# Mutating a minibinder against a Colletotrichum RRM protein

The target is an RRM domain-containing protein, possibly a single domain of it, from the Colletotrichum orchidearum species complex.

Target: MWIRNLPPNVTYNSLLGSIRGMGRVYATHINPPDEAKGHKTAAAKLVFFDLDAAQRFYSMASNPARRFIVQGMVAVVQHNRIKSEACDPGGNLSRALNIKGHPSFVNRRSLLGWFGEFFQYNLDEVVTIMHNEEMGEVRVLFGSYRSQAQAAYMALVRSHPPGQPGSLVWSVRYDHDPCA

Starting binder: MKKYTREELKAKAKEFKKESKAAGKPVVIQNFAKFLYGEDFDFEEDMDDDLFEELFDVIKALR

Structure prediction before any mutation:
Amino acid sequence: MWIRNLPPNVTYNSLLGSIRGMGRVYATHINPPDEAKGHKTAAAKLVFFDLDAAQRFYSMASNPARRFIVQGMVAVVQHNRIKSEACDPGGNLSRALNIKGHPSFVNRRSLLGWFGEFFQYNLDEVVTIMHNEEMGEVRVLFGSYRSQAQAAYMALVRSHPPGQPGSLVWSVRYDHDPCA
Amino acid sequence: MKKYTREELKAKAKEFKKESKAAGKPVVIQNFAKFLYGEDFDFEEDMDDDLFEELFDVIKALR
């Protein structure tokens, strides 16, 4: 699904923050305005896990009485022929992760720096749920599940925390996608 | 797309790392996929779970 007429300063947070009650987002990619072609607005590719979610979003955004508004601009949604990935109606997969462990590595700076060693990512939001002398808990909302939250999840479950011998582990789970 | 054996992927990953370091580019899975399959590689359409896990394991092993 393609979204056009987005604000030139749109972010993953502002775009995805405008989507509620639709479904889990599988992938998001923002294309900034192409100034070389005279474009003054951004565009985005948006893919849901479920075809029903994609249809709900398209129906809402195509309805002149409802419209899809991002940062005060009325976006234009185009149904593309590219379908969502195979859906899992009972699945827990999402672009959101909850990460718990020792505060020296389970924090915004350390996690994002470490993730950047393995994969490129786009951020919707990073929420520090807890950070004290004993525990760190962080929720990371990526722009995409595919190759982003998925990559972070695999990095965490297949590694030991940096600077921590194998006696301490971090825990990670997929968390609720606010777009659902 | 070309199917690589695990040994071919390991060899490609070493080549990729060397070229990326020389060019000042990140040694990350997205760039590795483009190195293998071209700049027009689509992570939503061309990547599946099995391919992703294989490429990720190879990239992680470069560390």

All structures and outcomes here were computed from predicted interfaces rather than measured.

## Round 1: Q30->S + F56->I

Binder Q30 hydrogen-bonded to the target backbone at Q120 and S147, while binder F56 lay against target F118, A151, M154 and A155. Replacing both brought a large predicted loss, and the starting design remained the parent. The complex could not be modelled reliably, leaving neither mutation individually accountable.

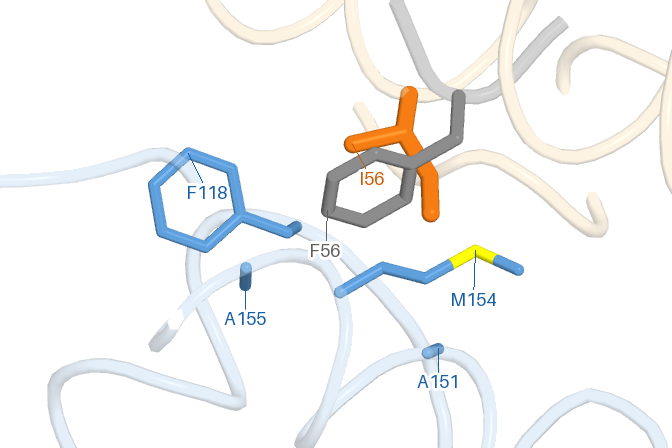
F56->I beside F118, A151, M154 and A155, with the old side chain gray, the new one orange and target residues blue. Only one of the repeated predictions is pictured each time, with dashes for its possible hydrogen bonds; some don't hold up in repeat predictions, and the text doesn't count them.

## Round 2: I59->L

I59, in the binder's third helix, only grazed target F118. Leucine gave a predicted gain, and this design became the parent. L59 made no lasting target contact, so the contacts do not explain the improvement.

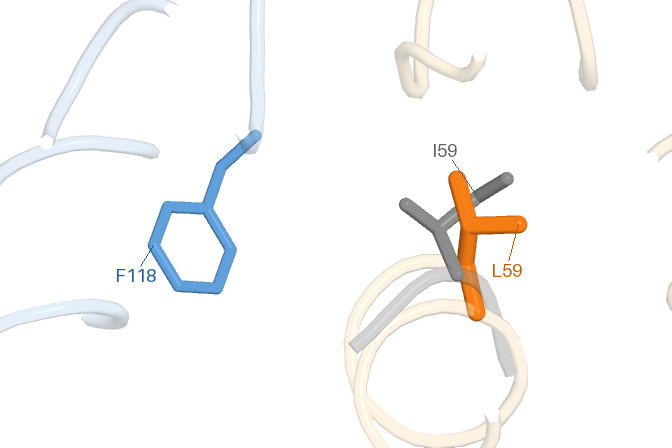
I59->L near target F118.

## Round 3: I29->L + E53->K

Binder I29 touched target F119 and shared a backbone hydrogen bond with F118; E53 touched target M154 and formed a salt bridge with R158. The pair was rejected as a predicted loss. L29 kept only the backbone bond, and K53 brought positive charge near R158. Repulsion was a plausible cause, though either mutation could have contributed.

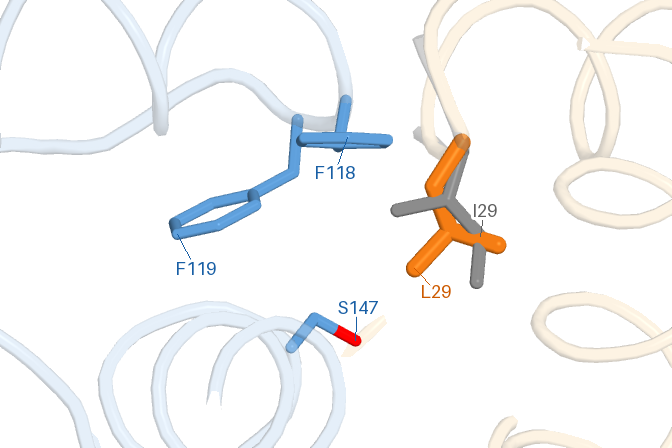
I29->L with target F118, F119 and S147.

## Round 4: F56->L

Binder F56 covered the nonpolar patch of target F118, A151, M154 and A155. With leucine came a large predicted loss, so the parent stood. L56 hardly reached those residues, suggesting that the patch needed the breadth of an aromatic ring, which isoleucine had also lacked.

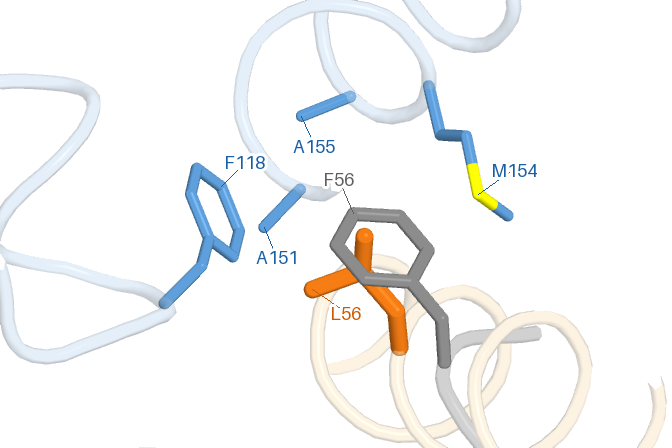
F56->L facing target F118, A151, M154 and A155.

## Round 5: Q30->N + R63->G

Binder Q30 bonded to the target backbone at Q120 and S147 and touched F119. The terminal R63 bonded to target E117's backbone and leaned on F118. A large predicted loss ruled out the pair. N30 held only Q120, and G63 had no stable contact. Shortening both side chains probably stripped away useful surface, in unknown shares.

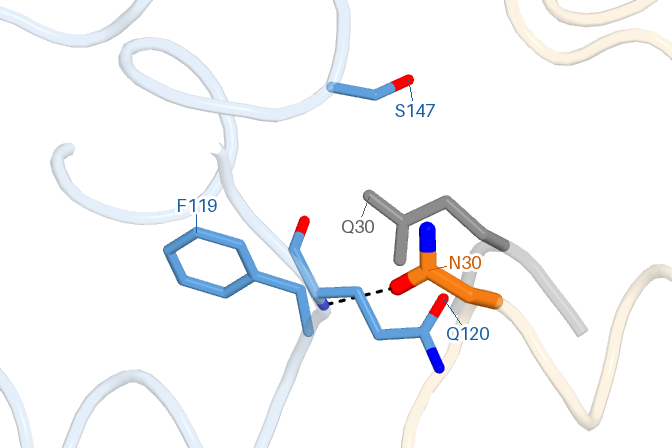
Q30->N near target F119, Q120 and S147.

## Round 6: E44->S + F52->W

Binder loop residue E44 touched target Y26 and A27 and paired with K45. Helical F52 rested against target S147, Q150, A151 and M154. The result was a large predicted loss, and the parent was kept. S44 merely brushed target R146, while W52 moved toward A155, leaving S147 and Q150. Lost charge and added bulk may both have mattered.

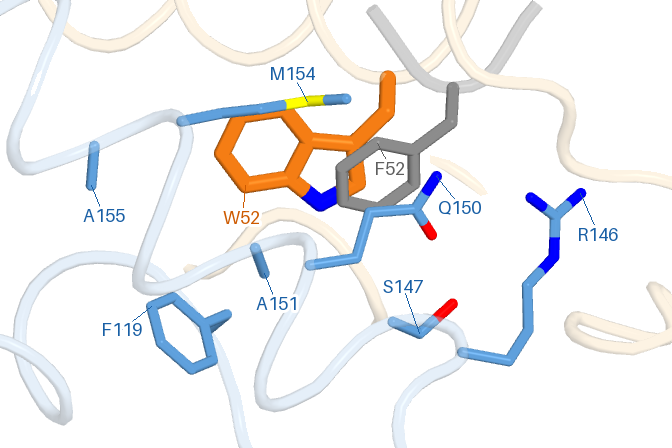
F52->W among target F119, R146, S147, Q150, A151, M154 and A155.

## Round 7: F52->W

Here only binder F52 changed, at its seat on target S147, Q150, A151 and M154. Tryptophan produced a predicted loss and was dropped. W52 again lay on A151, M154 and A155, and binder I29, Q30 and D42 each lost contacts. The bigger ring probably disturbed the fit. The milder outcome implied that E44->S had added harm in round 6.

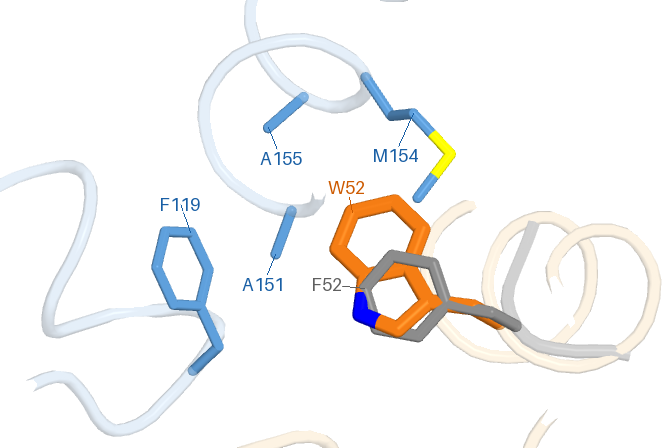
F52->W with target F119, A151, M154 and A155, the old binder overlaid on the new pose.

## Round 8: E53->L

E53, in the binder's third helix, touched target M154 and formed a salt bridge with R158. Leucine delivered a large predicted gain and was carried forward.

L53 nestled against both residues, probably because methionine and arginine's hydrocarbon stem suit a nonpolar partner. The binder also shifted: its F43 and E44 engaged target S147 and R146, while its I29, Q30 and D42 gave up contacts. The benefit may have come partly from this repositioning.

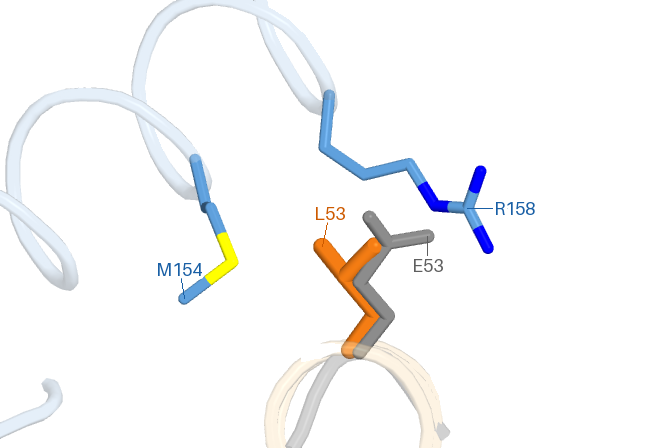
E53->L with target M154 and R158, the old binder overlaid on the new pose.

## Round 9: I29->V

Binder I29 now met target F118 through both side chain and backbone. Trimming it to valine caused a large predicted loss, leaving the parent in place. The backbone bond survived, but the side-chain contact vanished. Since leucine had also kept only that bond, isoleucine's particular shape seemed to matter.

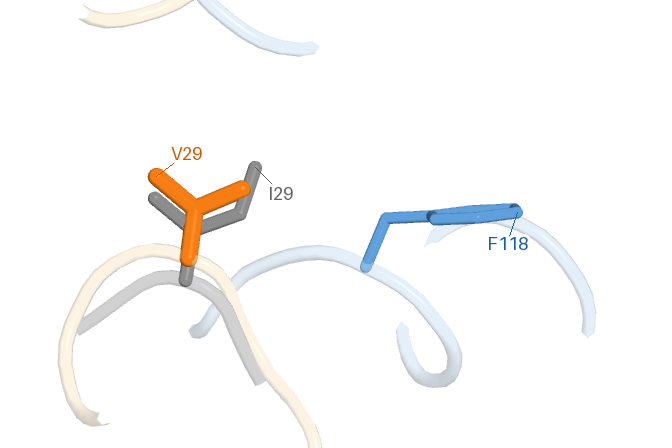
I29->V beside target F118.

## Round 10: V27->S

Binder loop residue V27 only skimmed target E117. Serine left the prediction essentially unchanged and was not adopted. S27 was just as marginal, suggesting little role for this side chain at the interface.

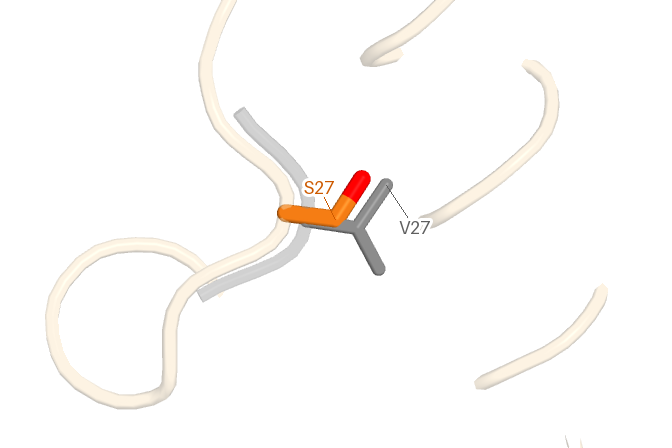
V27->S, with no target residue near enough to draw.

## Round 11: V28->I + Q30->P

Binder V28 touched target F118, F119 and Q120; Q30 touched the latter two and bonded to Q120's backbone. Together the mutations made a predicted gain and a new parent. I28 lay against F118 and Q120, P30 against F119, and binder F43 also reached F119.

The Q30 hydrogen bond was thus dispensable here. Better nonpolar fit, or proline stiffening the helix's start, may have helped, but neither mutation was tested alone.

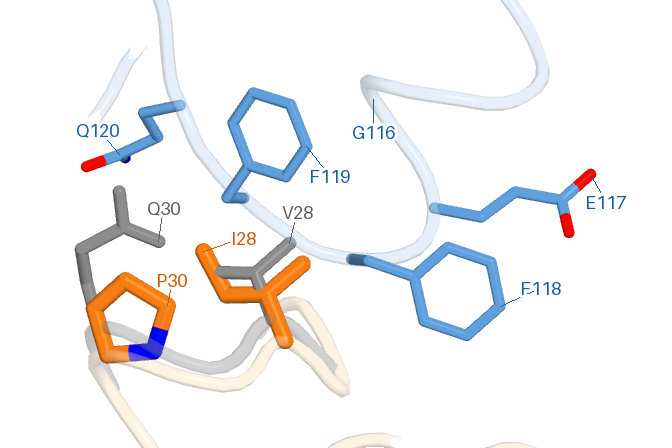
V28->I + Q30->P along target G116, E117, F118, F119 and Q120.

## Round 12: D49->N + K60->Q

In the binder's third helix, D49 hydrogen-bonded to target Q150 and touched M154, while K60 lay along target F118 and S159. Neutralizing both led to a predicted loss, and neither was kept. N49 retained its contacts, and Q60 still touched F118 while hydrogen-bonding to S159, so the contacts offered no clear explanation.

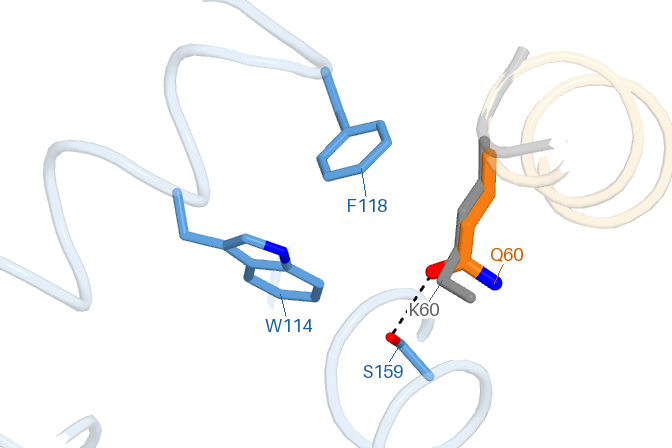
K60->Q near target W114, F118 and S159.

## Round 13: F43->W + E44->H

Binder F43 touched target F119 and S147. E44 touched target H29 and R146, hydrogen-bonding to the former and, through backbone, to the latter. This pair was discarded after a predicted loss. W43 lost F119 and a backbone bond to S147; H44 exchanged H29 for a bond to S147. The bulkier rings perhaps fitted this loop poorly.

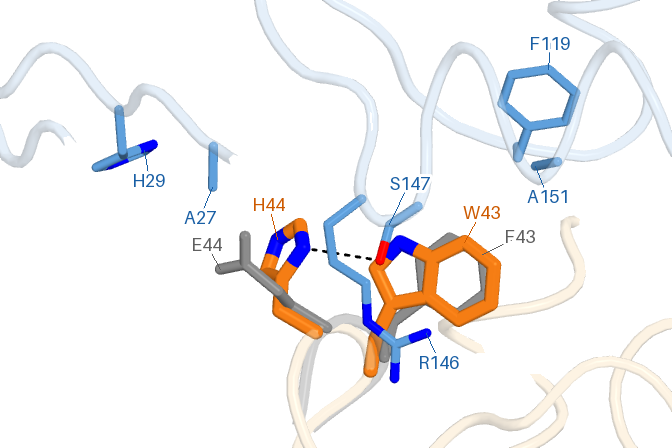
F43->W + E44->H among target A27, H29, F119, R146, S147 and A151.

## Round 14: E44->S + D57->E

Binder E44 linked target H29 and R146, and D57 formed a salt bridge with target R158. The parent stayed, as the pair incurred a large predicted loss. S44 kept only the backbone bond to R146, E57 scarcely reached R158, and binder K60 left target S159. Losing the acid at 44 or misplacing the one at 57 could each have hurt.

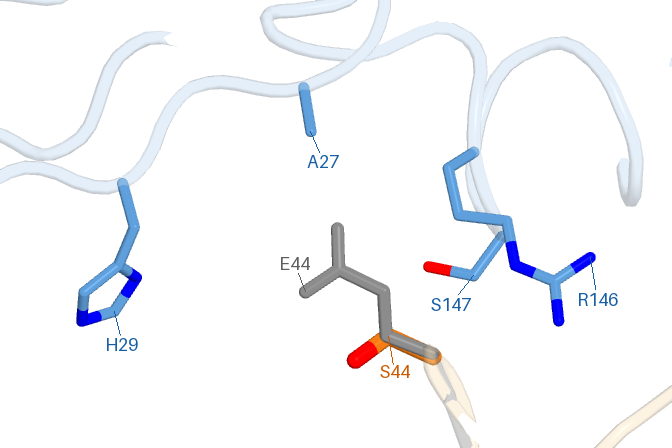
E44->S near target A27, H29, R146 and S147.

## Round 15: E44->D

Binder E44, still against target H29 and R146, was shortened with its charge intact. The predicted effect was roughly neutral, and glutamate stayed. D44 kept the R146 backbone bond and traded H29 for S147, while binder F43 lost target F119. Negative charge here may have mattered more than reaching H29.

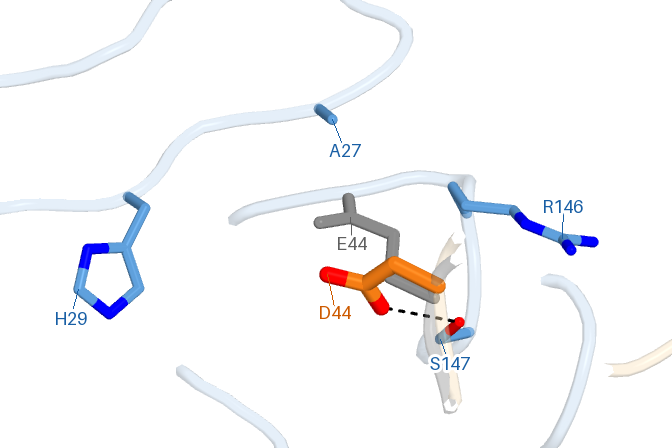
E44->D near target A27, H29, R146 and S147.

## What the target wants from a binder

The best design came from round 11. It carried V28->I + Q30->P + E53->L + I59->L, a large predicted gain over the start.

Final binder: MKKYTREELKAKAKEFKKESKAAGKPVIIPNFAKFLYGEDFDFEEDMDDDLFLELFDVLKALR

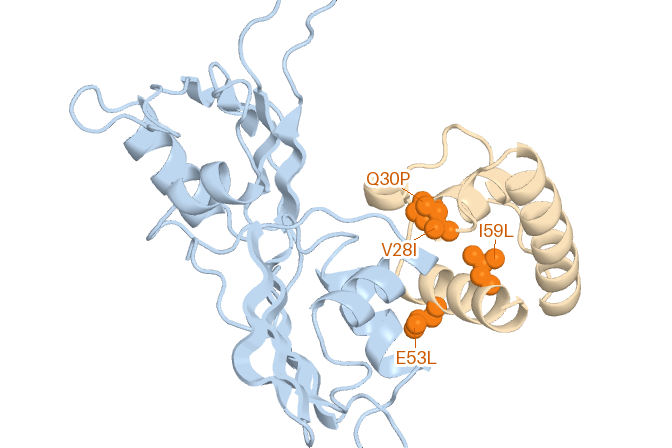
The final complex, with target pale blue, binder pale orange and side chains that differ from the start as orange spheres.

The predictions favored a well-fitted nonpolar center: binder F52 on target A151 and M154, L53 on M154 and R158, and F56 against W114, F118, A155, R158 and S159. Along the target's F118 to Q120 loop, they favored isoleucine at binder 29, with I28 and P30 supported as a pair. Leucine was preferred at 59, and 27 tolerated serine.

Around that center, they favored an acid at binder 44 near target R146. With weaker evidence, from paired mutations, they supported keeping binder F43, D49, D57, K60 and R63, including the salt bridges from D57 to target R158 and R63 to target E117.

They argued against shrinking binder 29 or 56, enlarging 52 to tryptophan and, less certainly, placing positive charge beside target R158.